The target is bacterial adenylate kinase.

Target sequence: MRLVLLGPPGSGKGTQAAQMKEALQIPHISTGDLLRGEVVAGTPLGLRAKQVMAQGDLVSDVILIEMLASRLSQADVAKGFILDGYPRNLSQADALDELLAKLGHPLDAVVQLEVPTDVLVERIAGRAQAEGREDDNPDAVRKRLQVYNDSTAPVIGFYEQRGILLRVNGVGRLDEVSRRIATALGR

Starting minibinder: ESYWEFVGESLRRVARRKGLAAAREFLELFRDLFAPEIYDSEENEEDRRGINELFAIYREAVRRAAAQ

The two are predicted to dock like this:
């Protein structure tokens, strides 16, 4: 089973990805972990990313999709994967669709965690305040969520048009949300 | 040099060479790549500390620019 997990900051997306990994016995692939892993191991892609960052540049979508291509070609993903943190915009969704088509491994589903904005603001701003990040006040958090929603809306539409989007209520205990995801996947 | 020390130095470099808008964009990239795992779990404590350090670096850069 080949899955993308979508959800705004504070939705518990990563925690649910870990639960799905265990339940489905397939790798959880996080783009953050991929970037760190390539850099720490000193792979050719990791060295490119490191050089780009050392020059004061941003790691590009080209480097990220190449890291994904390398990861998705490995034997341990032959039965599927859960992808987290990618895509984050329509350009990335197109790139992933092209990559998976080339590999002959289209997505089975995209799981969208839905959490009300006020709940997300409370989680993010409360956590940031407890950790001394005063830059993440409630107003700043709402603006960040609006930017996320604006960039993600086309991604949601992209997967809706393909008939693979599953909307899941992300409010509740870990096990409650995990059961909703499993039910949506027909498990 | 640890991964997060390297990323932190990279953020300082972006701020110096390309300014605060570019530094914010760099910070936001890493926040987005790691944010759900970092905010939801203690098992990602190193990454949480790393992102918190990036925020501290950014705040320092803003403070220095304002003091001019």
């Amino acid at each position: 089973m080949r899955l993308v997990l979508l959800g705004p900051p504070g939705s518990g997306k990563g925690t649910q990805a870990a639960q799905m990994k265990e339940a489905l016995q397939i790798p959880h692939i996080s783009t953050g972990d991929l970037l760190r892993g390539e850099v720490v191991a000193g792979t050719p892609l990791g060295l490119r990313a490191k050089q780009v960052m050392a020059q004061g540049d941003l790691v590009s979508d080209v480097i990220l999709i190449e890291m994904l291509a390398s990861r998705l070609s490995q034997a341990d993903v032959a039965k599927g994967f859960i992808l987290d943190g990618y895509p984050r915009n329509l350009s990335q969704a197109d790139a992933l669709d092209e990559l998976l088509a080339k590999l002959g491994h289209p997505l089975d589903a995209v799981v969208q965690l839905e959490v009300p904005t006020d709940v997300l603001v409370e989680r993010i701003a409360g956590r940031a305040q407890a950790e001394g990040r005063e830059d993440d006040n409630p107003d700043a958090v709402r603006k960040r969520l609006q930017v996320y929603n604006d960039s993600t809306a086309p991604v949601i539409g992209f997967y809706e048009q393909r008939g693979i989007l599953l909307r899941v209520n992300g409010v509740g205990r870990l096990d409650e949300v995990s059961r909703r995801i499993a039910t949506a996947l027909g498990r | 040099e640890s991964y997060w020390e390297f990323v932190g130095e990279s953020l300082r470099r972006v701020a110096r060479r390309k300014g605060l808008a570019a530094a914010r964009e760099f910070l936001e990239l890493f926040r987005d790549l790691f944010a759900p795992e970092i905010y939801d779990s203690e098992e990602n404590e190193e990454d949480r500390r790393g992102i918190n350090e990036l925020f501290a670096i950014y705040r320092e850069a803003v403070r220095r620019a304002a003091a001019q």

All structures and outcomes described here are computed predictions, not experimental measurements.

The first step applies L33I + D40Y to the starting binder, the initial parent sequence. L33, in helix 2, rests against target T31, while D40, in a loop, forms a salt bridge with target R127. Should these replacements be made, recognition of the target is predicted to deteriorate, so neither is kept. I33 only grazes target T31 and G32, and the uncharged Y40 merely brushes R127. Either change could be responsible.

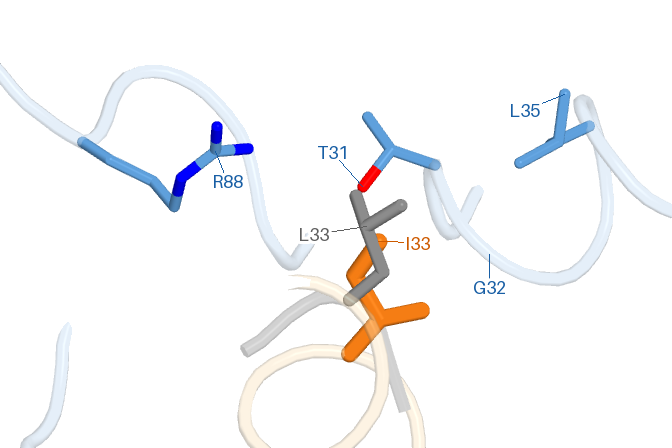
L33I near target T31, G32, L35 and R88, with the old side chain gray, the new one orange and target residues blue. Throughout, dashed lines are the polar contacts of just the one model drawn; the text goes by what most predictions agree on, which may be fewer bonds.

In Y3Q + D47T, the helix 1 tyrosine lies against target R36, V39 and V40, and the helix 3 aspartate pairs with target R36 while sitting near the like-charged target D33. The variant's predicted engagement fades sharply, and it is discarded. The model cannot place this binder reliably, leaving no contacts to interpret. Losing the broad aromatic surface at position 3 is a plausible cause, though it is not isolated.

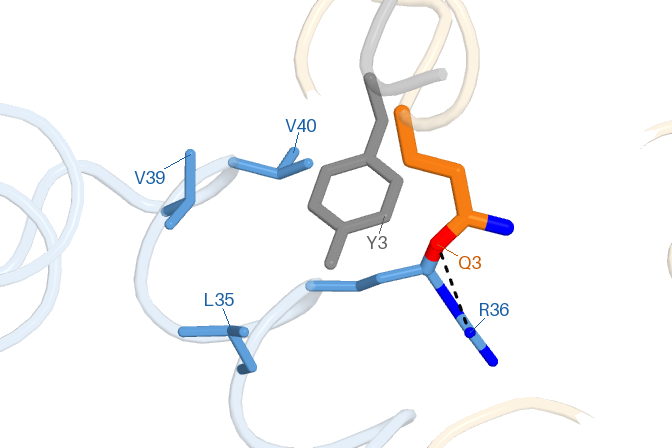
Y3Q with target L35, R36, V39 and V40.

S10L replaces a helix 1 serine that touches target M53 and hydrogen-bonds to its backbone. With this replacement, the modelled complex seems more loosely bound, and the parent sequence stays. Leucine contacts target M53 and A54 but has no hydroxyl to make the bond, and binder F6 loses touch with M53. The site appears to suit a small polar group better than hydrophobic bulk.

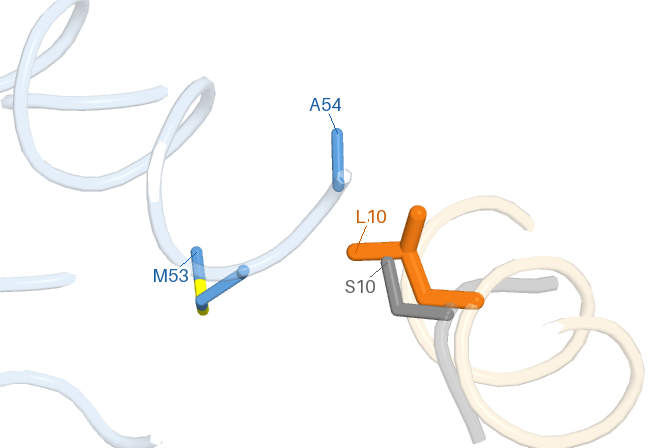
S10L beside target M53 and A54.

P36W alters a helix 2 proline with no persistent target contact. Introducing it leaves predicted affinity essentially unchanged, and it is not adopted. Tryptophan reaches target P9 and binder Y39 gains a hydrogen bond to target D136, while binder D40 exchanges its salt bridge to target R127 for contact with target G12. These changes may roughly cancel.

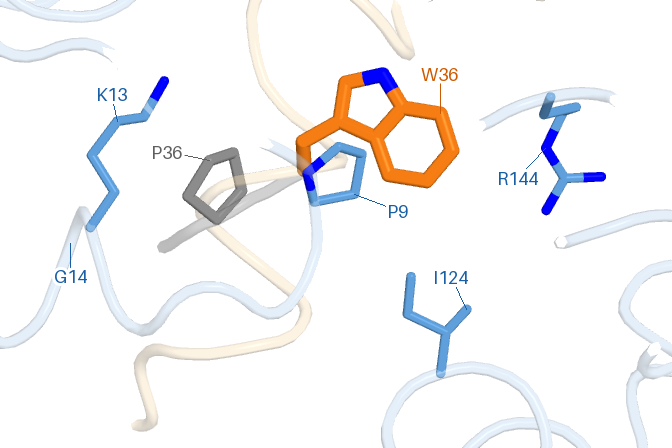
P36W amid target P9, K13, G14, I124 and R144.

Y3R + F30L changes the tyrosine lying on target R36, V39 and V40, together with a helix 2 phenylalanine that meets target L35 and M53. Should both be made, recognition is expected to deteriorate severely, and the pair is rejected. No dependable bound arrangement emerges. Arginine might be repelled by target R36, but the feature shared with Y3Q + D47T is removal of the tyrosine ring.

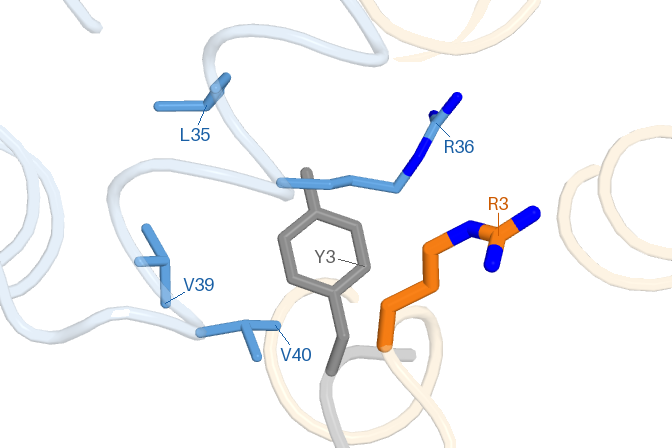
Y3R with target L35, R36, V39 and V40.

The next step, F30L + D40K, alters the ring touching target L35 and M53 and the aspartate paired with target R127. This variant's engagement likely fades in the model, so it is set aside. Neither new residue holds a lasting contact: leucine may be too short, and lysine cannot pair with arginine. Since F30L still permits a modelled complex here, Y3R becomes the likelier source of the preceding collapse.

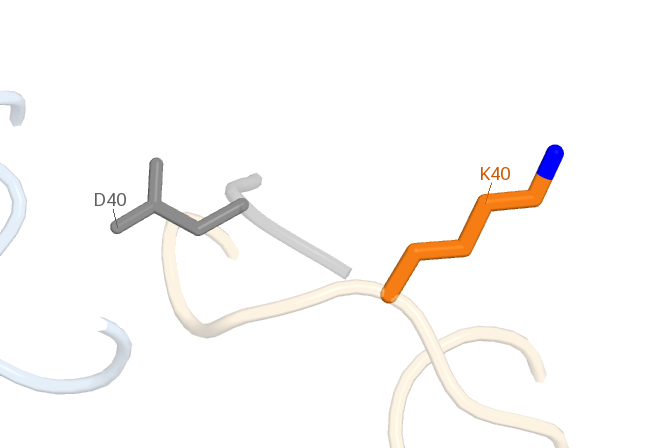
D40K, with the old binder superimposed on the new pose and no target residue near enough to be drawn.

N52K replaces a helix 3 asparagine that hydrogen-bonds to target R133. With lysine there, the predicted complex seems about as tightly bound, and the parent sequence is retained. The bond disappears and K52 only skims target E131, suggesting that this polar contact contributes little.

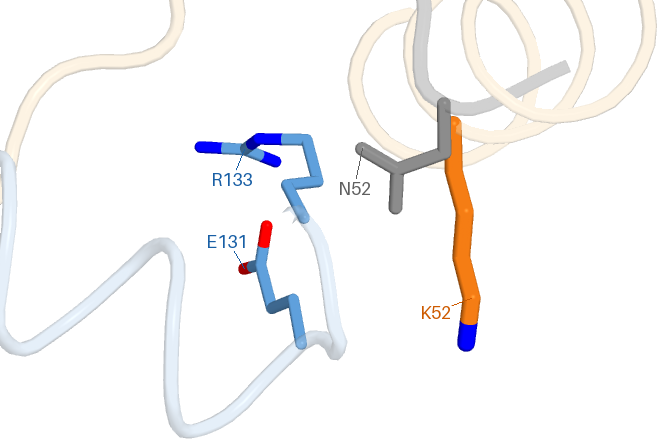
N52K near target E131 and R133.

F6Y + E25Y involves F6 in helix 1, which lies against target K50, M53 and A54, and E25 in helix 2, which touches target L58. Introducing the pair lowers predicted affinity, and neither is carried forward. Y25 still meets L58, while Y6 hydrogen-bonds to the K50 backbone but leaves A54. Binder K18 also loses its bond to the backbone of target G56. The added hydroxyl at position 6 may displace the ring, although E25Y could also contribute.

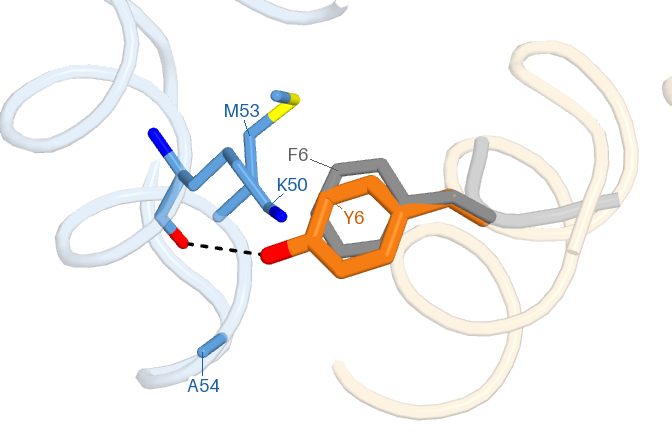
F6Y against target K50, M53 and A54.

S10N returns to the serine bonded to the backbone of target M53. Should it be made, recognition is predicted to deteriorate, so serine remains. Asparagine still touches M53 but bonds to the backbone of target A54 instead, and binder R13 no longer rests against A54. Taken with S10L, this suggests that polarity is insufficient and that serine's short reach matters.

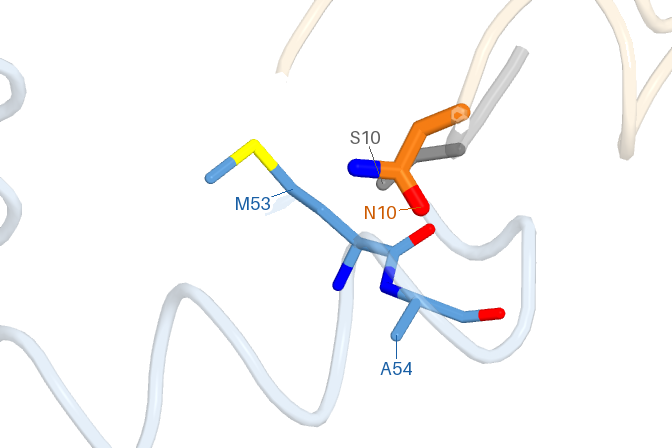
S10N beside target M53 and A54.

L33S shortens the leucine resting on target T31. The variant's computed engagement remains roughly steady, and it is not adopted. S33 has no lasting partner, but the binder shifts, letting the backbone of its L29 hydrogen-bond to target T31 and G32 while contacts with target M53, A54 and G56 thin out. Repositioning seems to compensate for the missing leucine.

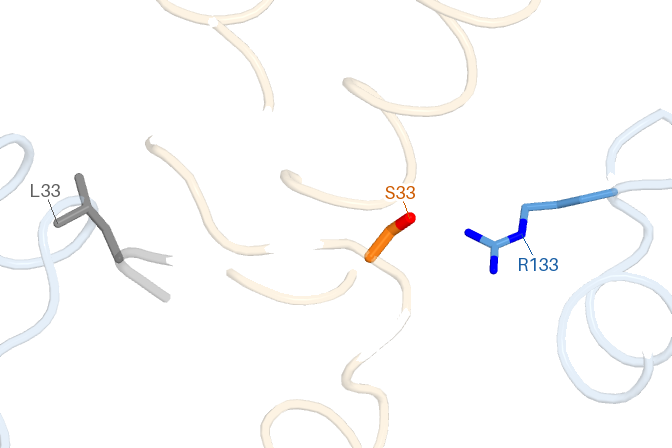
L33S and target R133, with the old binder superimposed on the new pose.

F6I changes only the ring that spans target K50, M53 and A54. With isoleucine, the modelled complex seems more loosely bound, and F6 is kept. I6 reaches K50 alone. A branched aliphatic side chain apparently cannot cover this surface as a flat ring does, despite being hydrophobic.

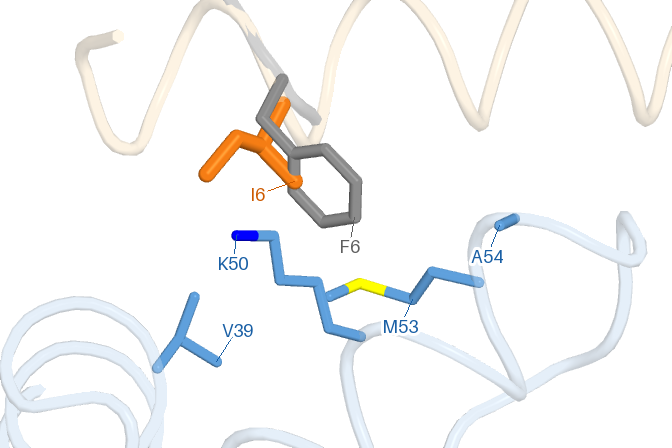
F6I with target V39, K50, M53 and A54.

In R13S + L33V, the helix 1 arginine touches target A54 and bonds to its backbone, while the leucine meets target T31. Introducing both leaves predicted affinity about the same, and the parent sequence stands. S13 preserves the bond to A54, and V33 contacts target R88 while bonding to T31 through its own backbone. Both positions appear to accept smaller residues, at least together.

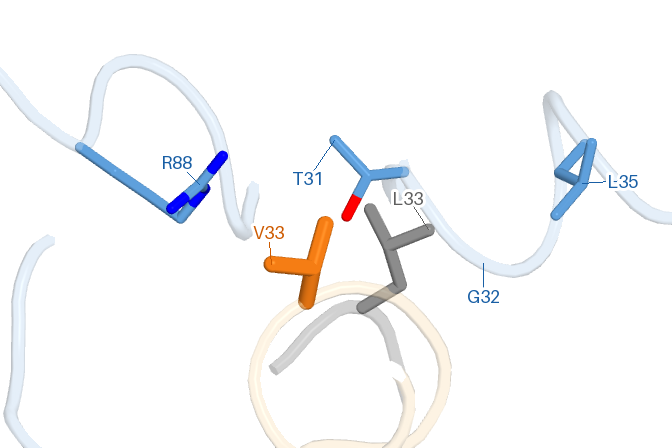
L33V near target T31, G32, L35 and R88.

F6Y + L33F alters the ring on target K50, M53 and A54 along with the leucine on target T31. Should these be made, recognition is expected to deteriorate, and both are dropped. Y6 again gains a bond to the K50 backbone and loses A54. F33 makes much the same contacts as V33, but binder E25 and F26 leave target L58. F6Y recurs in two less favorable variants, which casts suspicion on it without clearing its partners.

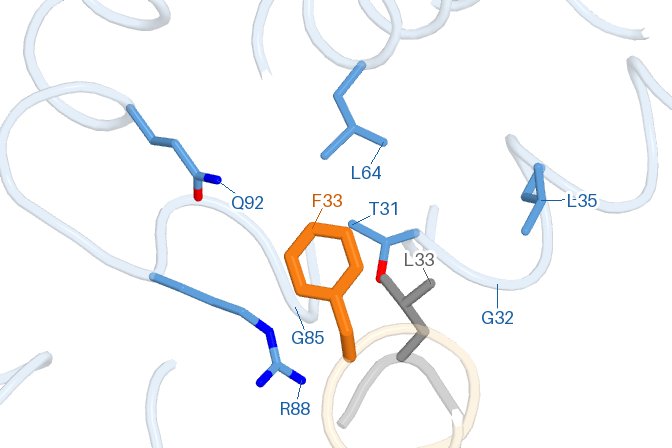
L33F among target T31, G32, L35, L64, G85, R88 and Q92.

P36D revisits the helix 2 proline that lacks a stable partner. This variant's predicted engagement intensifies, and it becomes the parent sequence. D36 forms a salt bridge with target K13 and hydrogen-bonds to the backbone of target G14. This glycine-rich region normally holds nucleotide phosphates, so a carboxylate plausibly suits it in a way that tryptophan's bulk does not. The gain comes despite the nearby negative charge of target D84 and loss of the salt bridge between binder D40 and target R127.

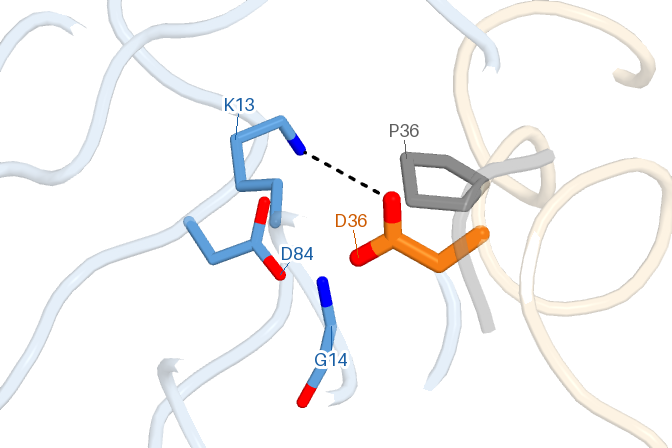
P36D with target K13, G14 and D84.

L29Y + D47T changes a helix 2 leucine that only grazes target L58, V59 and R88, and the aspartate lying between target R36 and D33. With both, the modelled complex seems more tightly bound, and they join P36D in the parent sequence. Y29 settles against L58 and V59 and hydrogen-bonds to the V59 backbone, while binder F26 gains contact with target G56 and D57. T47 keeps a hydrogen bond to R36 without placing a negative charge beside D33. Either replacement may supply the gain. Because D47T is accommodated here, Y3Q becomes the likelier cause of their earlier joint collapse.

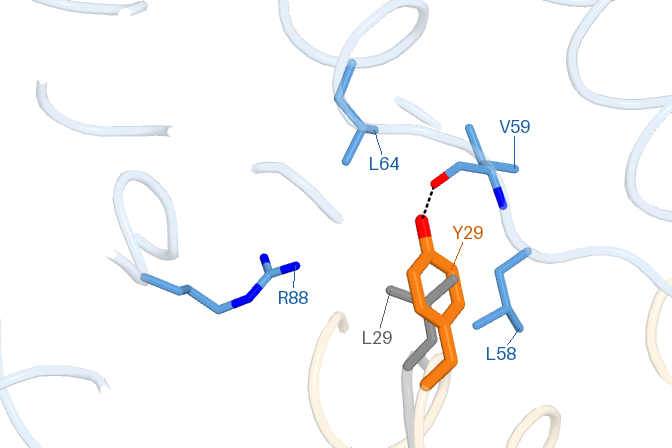
L29Y against target L58, V59, L64 and R88.

S41G removes a loop side chain that just brushes target T15. Introducing it leaves predicted affinity roughly unchanged, and it is not retained. Glycine makes no persistent contact, although binder E37 gains a salt bridge with target R36. The serine probably adds little to the interface.

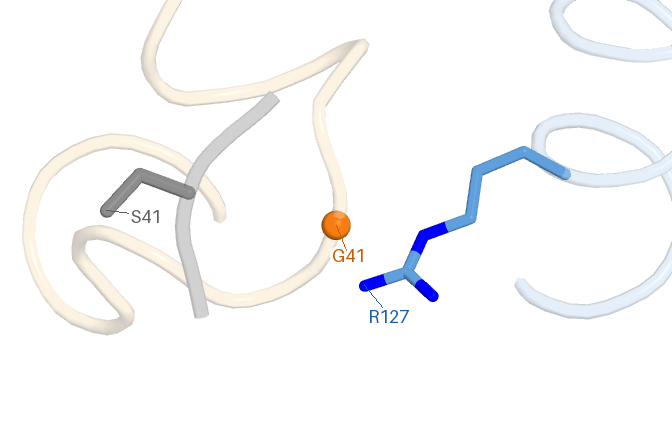
S41G and target R127, with the old binder superimposed on the new pose.

D32N neutralizes a helix 2 aspartate that formed a salt bridge with target R144 in the starting design but scarcely touches it in the parent sequence. Should it be made, recognition is predicted to continue largely unaltered, and the replacement is not kept. N32 only grazes target R88, so the charge seems dispensable in this arrangement.

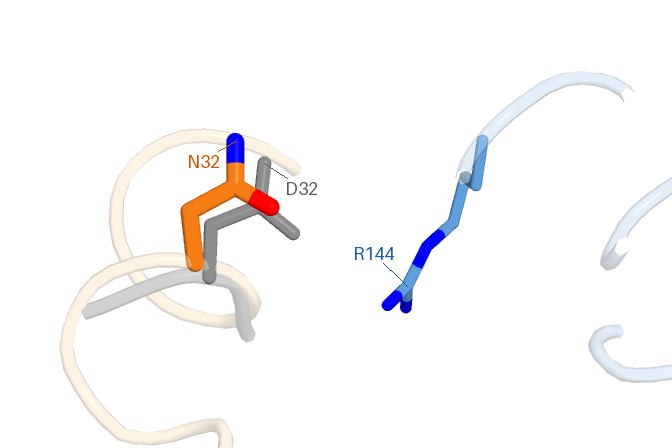
D32N near target R144.

The best design overall carries L29Y + P36D + D47T. It is predicted to bind far better than the starting design, with a confidently modelled interface.

Final sequence: ESYWEFVGESLRRVARRKGLAAAREFLEYFRDLFADEIYDSEENEETRRGINELFAIYREAVRRAAAQ

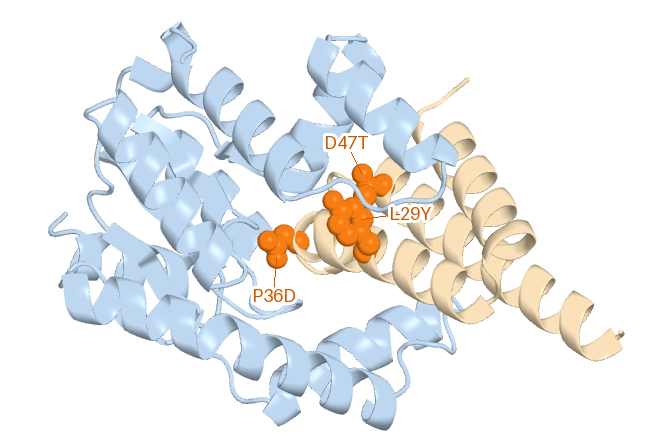
The whole final complex, with the target pale blue, the binder pale orange and side chains that differ from the start as orange spheres.

The predictions favor a binder that covers the target's exposed nonpolar surfaces with aromatic rings: Y3 on target R36 and V39, F6 on target K50, M53 and A54, and F26, Y29 and F30 around target M53, L58 and V59. Of these, only position 6 is tested by a lone replacement. The models also favor precisely placed polar groups, namely a small serine at binder position 10 for the backbone of target M53, and an aspartate at position 36 for target K13 and G14. A neutral hydrogen-bonding residue at position 47 appears compatible with the opposite charges of target R36 and D33, though its benefit is not separated from that of Y29.

Binder positions 32, 41 and 52 tolerate the replacements tried, and position 33 accepts serine or, alongside R13S, valine. The predictions argue against enlarging S10, making F6 aliphatic and, on evidence from paired replacements, removing the Y3 ring or adding a hydroxyl to F6. They also caution against replacing D40, which changes only in less favorable pairs and, in the final model, hydrogen-bonds to the backbone of target G12 and K13.